Side-chain swaps in a minibinder against a cupin domain-containing protein

The target is a cupin domain-containing protein from Lactobacillaceae.

Target sequence: MRLDLKNLINYHDEQISSRFLSDKIGTSAPLTLYAFAANETISNEVSQLQKVFMVLEGQLQVSYATTEREEIATAGELIIVPANEAHNLKALTPCKYFQLELPSNN

Starting binder sequence: DEEVRRSRRGFDRLREDPNVRLEAKLSVEPVDADTARVTLLYEDIVGGEPVEQRGIFLLPREELPDISV

Here is the predicted structure of the unmutated complex.
């Protein structure tokens, strides 16, 4: 199976679109495709699972509430958020990425 | 406050989109006393095909959309 992820989701102006893909690919791990309009945010996210953010286009900022640090990723780059680490997301430009949640060794 | 106004404009635009059909509220999570984060399920046309997508909106808790599946 080959998926062209950037073409599986549309942007919508001034909002965040997402699409759950786990069933389509036949996996139990939560895999979600996101499309953020510029400057859209999701705040106060936390998961018991490790999150992997893989940027497909645009610029994604991940900031961390407890450590006051931030990371910015662009196409082909990946950000890993540890399990139980509170974080915020912001699209610095129109941005598509996918999110995978995985058990971690810690 | 301005984040909520932006989100309401986005929601209104989504409702007016002829390719979009709202289907359900998947979740309503309080953010503060006046605001909730609402995840909506809707059908959109992507690459010429109908697909289900989710929208995330910050809406006033007193003005949540009444959508049932």
């Amino acid at each position: 199976m080959r998926l062209d992820l950037k073409n599986l989701i549309n942007y919508h102006d001034e909002q965040i679109s997402s699409r759950f893909l786990s069933d389509k690919i036949g996996t139990s791990a939560p895999l979600t495709l996101y499309a953020f309009a510029a400057n859209e945010t999701i705040s106060n996210e936390v998961s018991q699972l490790q999150k992997v953010f893989m940027v497909l286009e645009g610029q994604l900022q991940v900031s961390y509430a407890t450590t006051e640090r931030e990371e910015i990723a662009t196409a082909g780059e990946l950000i890993i958020v540890p399990a139980n680490e509170a974080h915020n997301l912001k699209a610095l430009t129109p941005c598509k990425y996918f999110q995978l949640e995985l058990p971690s060794n810690n | 406050d301005e984040e909520v106004r932006r989100s309401r404009r986005g929601f209104d635009r989504l409702r007016e989109d002829p390719n979009v059909r709202l289907e359900a509220k998947l979740s309503v999570e309080p953010v503060d006393a006046d605001t909730a984060r609402v995840t909506l399920l809707y059908e959109d046309i992507v690459g010429g095909e109908p697909v289900e997508q989710r929208g995330i909106f910050l809406l006033p808790r007193e003005e949540l959309p009444d959508i049932s599946v």

All structures and effects on binding described here come from computation, not experiment.

Trial 1. Swapping G to A at position 10, in the binder's first helix, leaves computed binding about the same. The starting design has no reliable placement on the target. The new methyl group rests against target E14, but this small contact brings no clear benefit, and the starting design remains the incumbent.

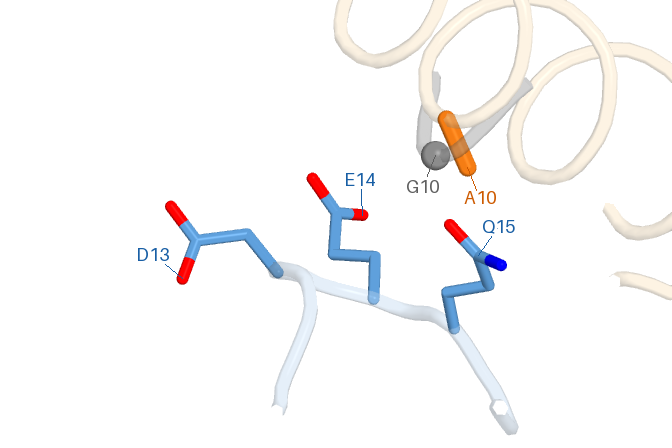
G to A at binder position 10 near target D13, E14 and Q15, with the old side chain in gray, the new one in orange and target residues in blue. The close-ups each come from a single predicted structure, whose polar contacts are dashed; the text counts only contacts that most of the models share.

Trial 2. With Q to M at position 53 and R to Q at position 54, both in the third strand, the modelled interaction gets much stronger. The binder now docks in a defined way. M53 lies against target I9 and R19, while Q54 forms a backbone-to-backbone hydrogen bond with target S18, as paired strands do. Removing a positive charge near target R19 may help, but the effects of the two swaps cannot be separated. Both are carried forward in the new incumbent.

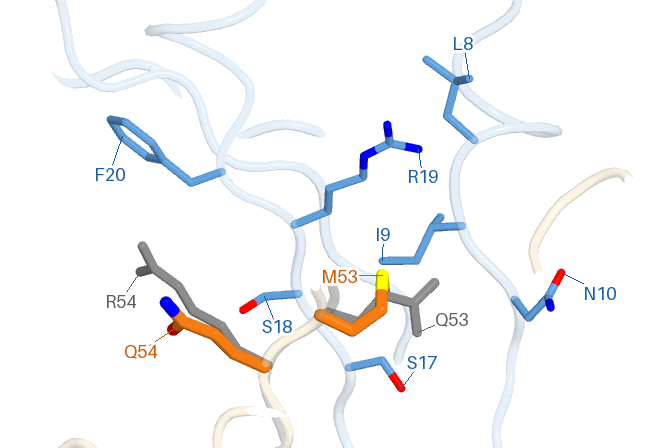
Q to M at binder position 53 and R to Q at position 54, with target I9, S17, S18 and R19.

Trial 3. D to F at position 44, in the second strand, together with M to Q at position 53, sends computed binding far down. In the incumbent, D44 hydrogen-bonds to target H12, which a phenyl ring cannot do, and M53 touches target I9 and R19. The variant has no dependable placement, and either swap could be responsible.

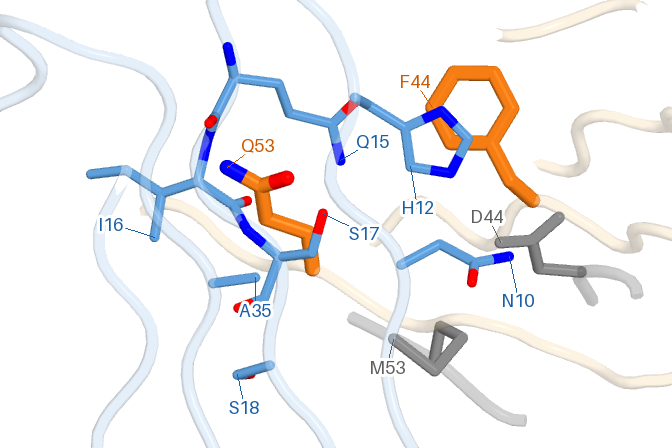
D to F at binder position 44 and M to Q at position 53, overlaid on the incumbent's pose, with target N10, H12, Q15 and S18.

Trial 4. Changing R to E at position 6 makes the modelled interaction much weaker. From the helix, R6 lies against target E14 and N39, hydrogen-bonds to the N39 backbone and forms a salt bridge with target E40. Glutamate brings a negative charge to this acidic patch, so repulsion and the lost bonds probably explain why the binder no longer settles in place.

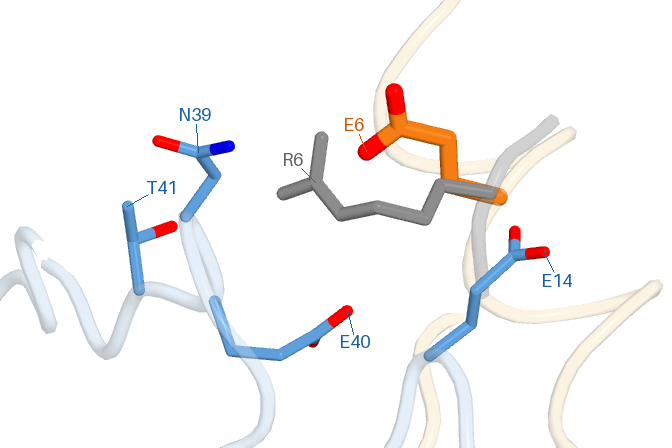
R to E at binder position 6, with target E14, N39, E40 and T41.

Trial 5. Computed binding drops sharply after two helix swaps, E to N at position 3 and S to T at position 7. The incumbent's E3 hydrogen-bonds to target T41, and its S7 only grazes target E14. Asparagine may be too short to reach T41, and the branched threonine is less suited to a helix. Either could contribute to the loss of a defined binding position.

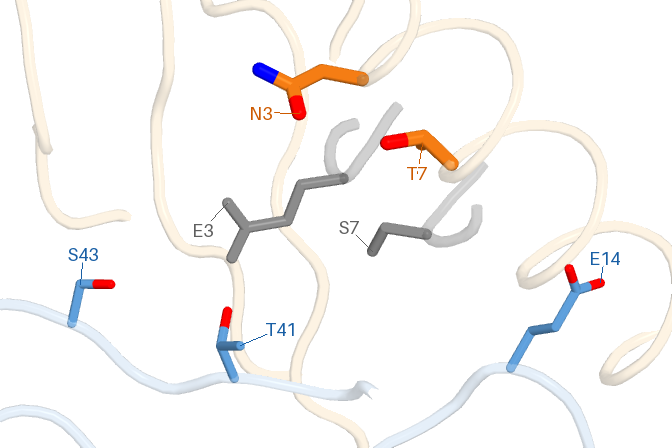
E to N at binder position 3 and S to T at position 7, overlaid on the incumbent's pose, with target E14, T41 and S43.

Trial 6. The swaps are V to I at position 46, in the second strand, and F to W at position 57, in the third, and the modelled interaction gets weaker. I46 keeps valine's contact with target L8 and adds target I9, while W57 rests on target Q15 as phenylalanine does. Binder R13 also gains a contact with target D13, but binder I45 loses its backbone hydrogen bond to target N10. The added bulk may shift the fit, although the contacts do not establish a cause.

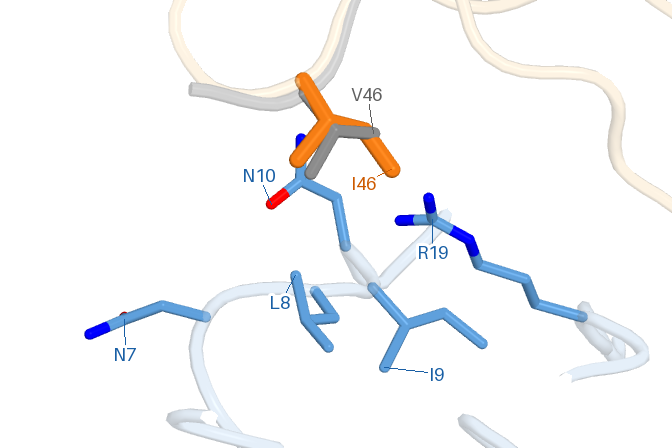
V to I at binder position 46, with target L8, I9 and N10.

Trial 7. Combining D to E at position 44 with I to E at position 56, in the third strand, brings computed binding down. E44 keeps the hydrogen bond to target H12, packs against that residue and adds a bond to target N10. I56 both packs against target I16 and pairs with its backbone, whereas E56 hardly reaches it. Binder E3, R6 and R37 lose hydrogen bonds to target T41, N39 and S43, respectively, while binder R13 gains a salt bridge with target D13. The weakened strand pairing is a plausible source of the decline.

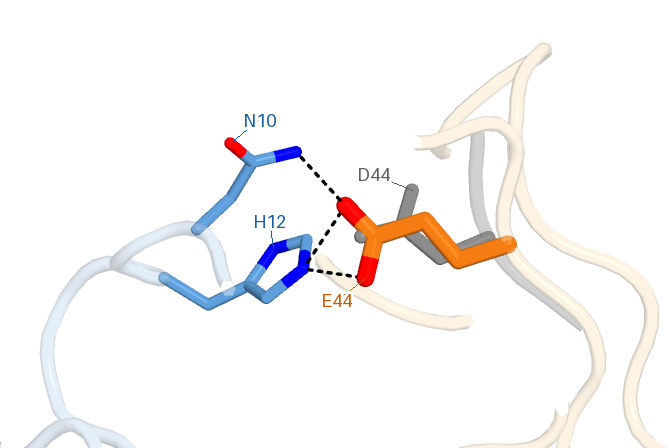
D to E at binder position 44, with target N10 and H12.

Trial 8. E to D at position 3 and R to H at position 37 leave the modelled interaction far weaker. R37, in the second strand, hydrogen-bonds to the backbone of target S43 and forms a salt bridge with target E45. Histidine is shorter and mostly uncharged, and aspartate has less reach toward target T41 than E3 does. Both swaps could break polar links, and the variant finds no convincing placement.

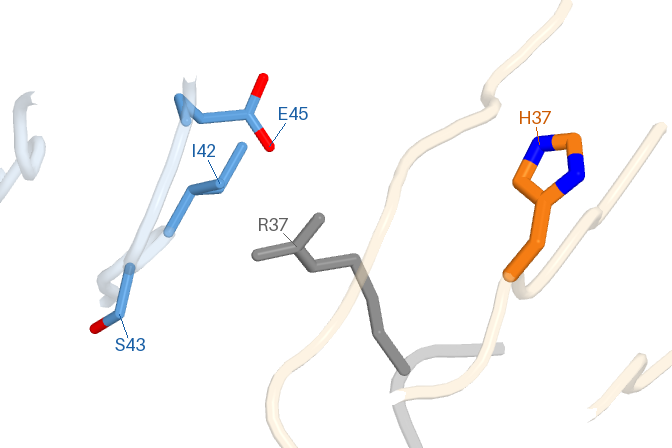
R to H at binder position 37, overlaid on the incumbent's pose, with target I42, S43 and E45.

Trial 9. Computed binding falls steeply with D to K at position 17, in a loop, and V to A at position 51, in the third strand. D17 only brushes target H12, while V51 packs against target R19. Alanine offers less nonpolar surface to that long side chain, and lysine reverses the loop residue's charge. The binder's placement becomes uncertain, with neither swap singled out as the cause.

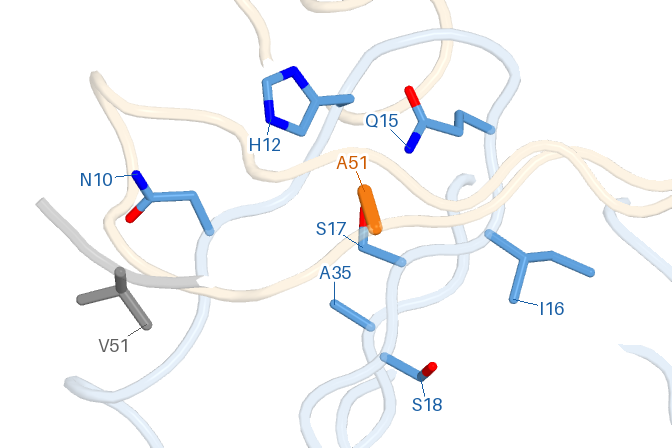
V to A at binder position 51, overlaid on the incumbent's pose, with target I16, S17 and S18 among the residues drawn.

Trial 10. On its own, D to A at position 17 makes computed binding go down. The faint contact with target H12 disappears, and binder R13 gains a salt bridge with target D13. These changes do not readily explain the result. Aspartate may help shape the binder's loop, a role that would also fit the outcome with lysine in trial 9.

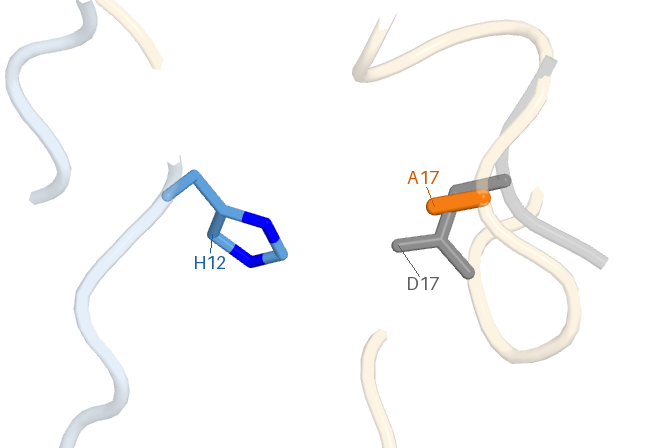
D to A at binder position 17, with target H12.

Trial 11. When the swap is G to H at position 10, the modelled interaction gets much weaker. In the incumbent, G10 sits at the edge of contact with target D13, E14 and Q15. With histidine, no reliable docking remains. The likely problem is limited room, since the much smaller alanine makes little difference in the starting design.

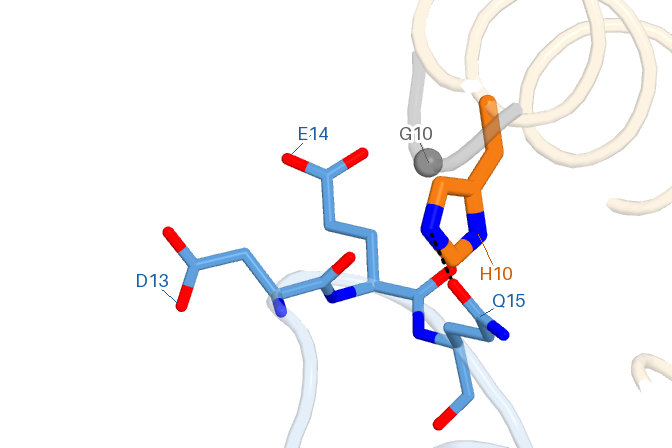
G to H at binder position 10, with target D13, E14 and Q15.

Trial 12. E to Q at position 3, paired with R to A at position 13 in the same helix, lowers computed binding. Q3 has the length of glutamate and preserves the hydrogen bond to target T41. A13 gives up arginine's salt bridge with target E14 and makes no lasting contact. That loss is the more evident explanation, though the change of charge at position 3 may also matter.

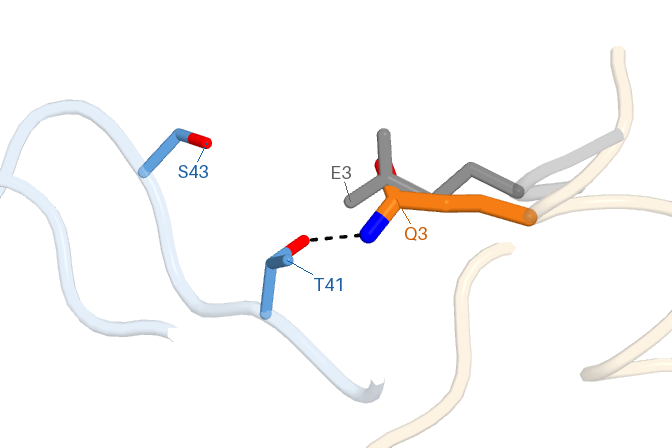
E to Q at binder position 3, with target T41 and S43.

Trial 13. With D to E at position 44 as the only swap, computed binding goes up. The extra methylene appears to let the carboxylate hydrogen-bond to both target N10 and H12, where aspartate reaches only H12. The gain comes even though binder Y42 loses a hydrogen bond to target S17 and binder I45 loses its backbone bond to target N10. This variant becomes the incumbent. It differs from that of trial 7 only at position 56, which identifies E56 as the harmful swap there.

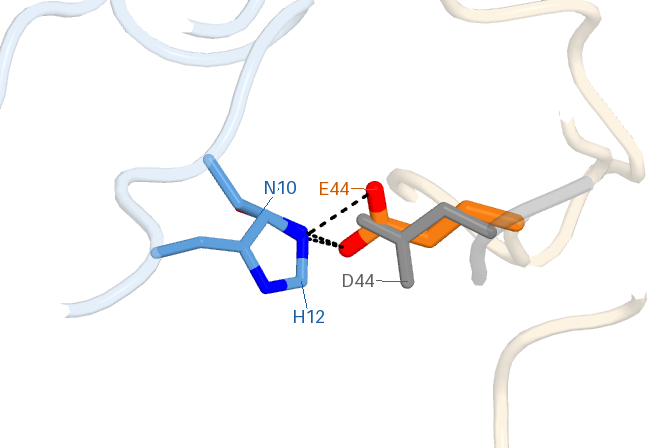
D to E at binder position 44, with target N10 and H12.

Trial 14. The modelled interaction weakens with S to L at position 7 and R to Q at position 9. In the helix, R9 lies along target E14 and forms a salt bridge with it, and S7 just touches the same residue. Neither replacement holds a steady contact. Binder R6 also loses its contact with target E14 and its bond to the target N39 backbone, and binder E3 lets go of target T41. The helix seems to loosen, despite a new salt bridge from binder R13 to target D13.

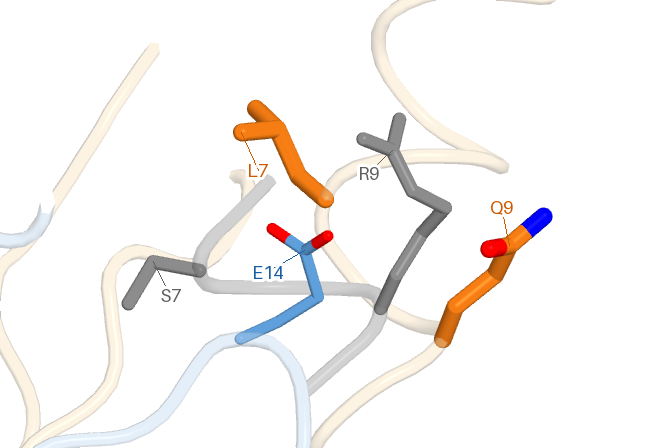
R to Q at binder position 9 and S to L at position 7, with target E14.

Trial 15. V to E at position 20, in a loop, plus M to Q at position 53, produces a large fall in computed binding. V20 makes only slight contact with target H12, M53 packs against target I9 and R19, and the variant has no well-defined position on the target. Every design with Q53 docks poorly or falls short of the designs with M53, but that swap is never tested alone. A charge at position 20 could also disturb the binder's own packing.

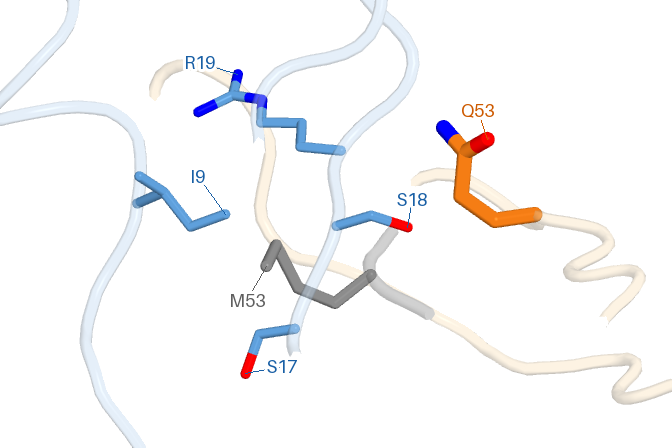
M to Q at binder position 53, overlaid on the incumbent's pose, with target I9, S17, S18 and R19.

Trial 16. After E to R at position 16, in the helix, and M to S at position 53, the modelled interaction gets stronger. Neither E16 nor R16 contacts the target consistently. S53 gives up methionine's packing against target I9 and R19 and only skims target S18, so that packing is evidently dispensable here. Elsewhere, binder R13 gains contact with target D13, and binder Y42 packs against target H12 and regains its hydrogen bond to target S17. The smaller side chain may let the binder seat differently, or the added positive charge may suit the acidic target loop. Both swaps pass into the new incumbent.

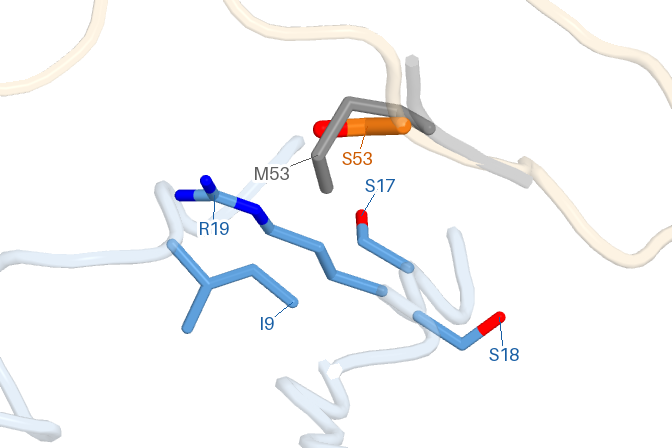
M to S at binder position 53, with target I9, S17, S18 and R19.

Trial 17. Swapping R to Y at position 6 and R to H at position 9 takes computed binding a long way down. Y6 keeps none of arginine's contacts with target E14, N39 and E40, and H9 retains only a light touch on target E14 in place of a salt bridge. The links from binder E3 to target T41, binder R13 to target E14 and binder Y42 to target S17 also disappear. Binder R5 picks up a salt bridge with target E40, but this apparently cannot replace two well-placed positive charges.

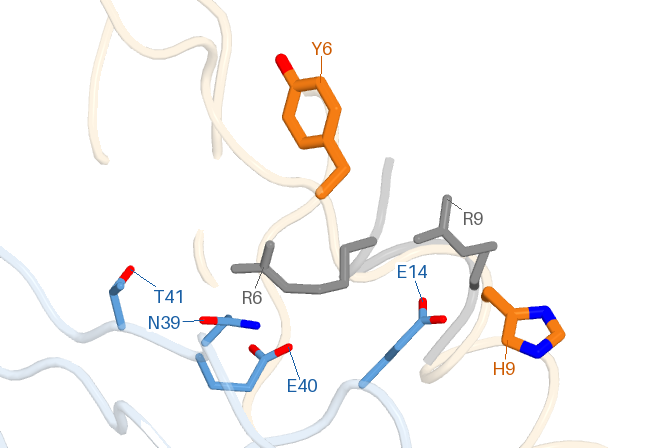
R to Y at binder position 6 and R to H at position 9, with target E14, N39, E40 and T41.

Trial 18. With V to I at position 51 and I to E at position 56, the modelled interaction becomes far weaker. I51 packs against target R19 just as valine does. E56 again loses both the packing and the backbone hydrogen bond with target I16, and binder R13 loses its contact with target D13. Together with trials 7 and 13, this suggests that a charged side chain is poorly suited to the nonpolar I16 site, though I51 may add to the loss.

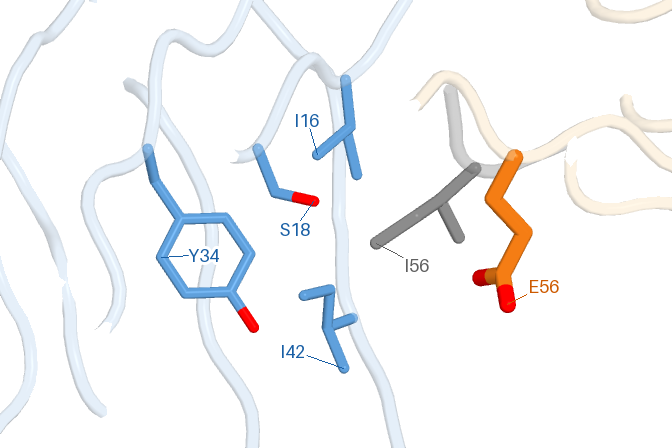
I to E at binder position 56, with target I16, S18, Y34 and I42.

The best design overall is that of trial 16, which differs from the start by E to R at position 16, D to E at position 44, Q to S at position 53 and R to Q at position 54. Its modelled interface is well defined, and its predicted binding is much stronger than that of the starting design.

Final binder sequence: DEEVRRSRRGFDRLRRDPNVRLEAKLSVEPVDADTARVTLLYEEIVGGEPVESQGIFLLPREELPDISV

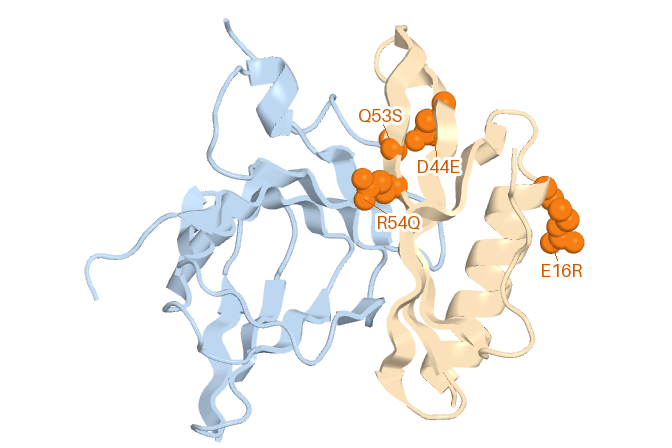
The final complex, with the target in pale blue, the binder in pale orange and the side chains that differ from the start as orange spheres.

Against this target, the predictions favor long, positively charged side chains facing the acidic residues. Binder R6 pairs with target E40, R9 and R13 with target E14, and R37 with target E45. Every trial that replaces one of these arginines lowers computed binding, although only position 6 is tested alone. On the same helix, position 3 appears to need a polar side chain long enough to reach target T41, and position 10 a very small one.

The predictions also favor strand pairing, with binder Q54 and I56 bonded to the backbones of target S18 and I16, and a nonpolar side chain at position 56. Beside this pairing, glutamate at binder position 44 spans target N10 and H12, and binder Y42 hydrogen-bonds to target Q15 and S17. Nonpolar contacts complete the interface: binder V46 on target L8, I9 and N10, V51 on target R19, F57 on target Q15, and L14 on target H12 and Q15. Position 53 can be as small as serine, and aspartate is worth keeping at position 17.

The clearest things to avoid are a negative charge at binder position 6 or 56 and a bulky residue at position 10. Glutamine at position 53 and joint enlargement of positions 46 and 57 also accompany weaker predicted binding, though the individual effects remain unresolved.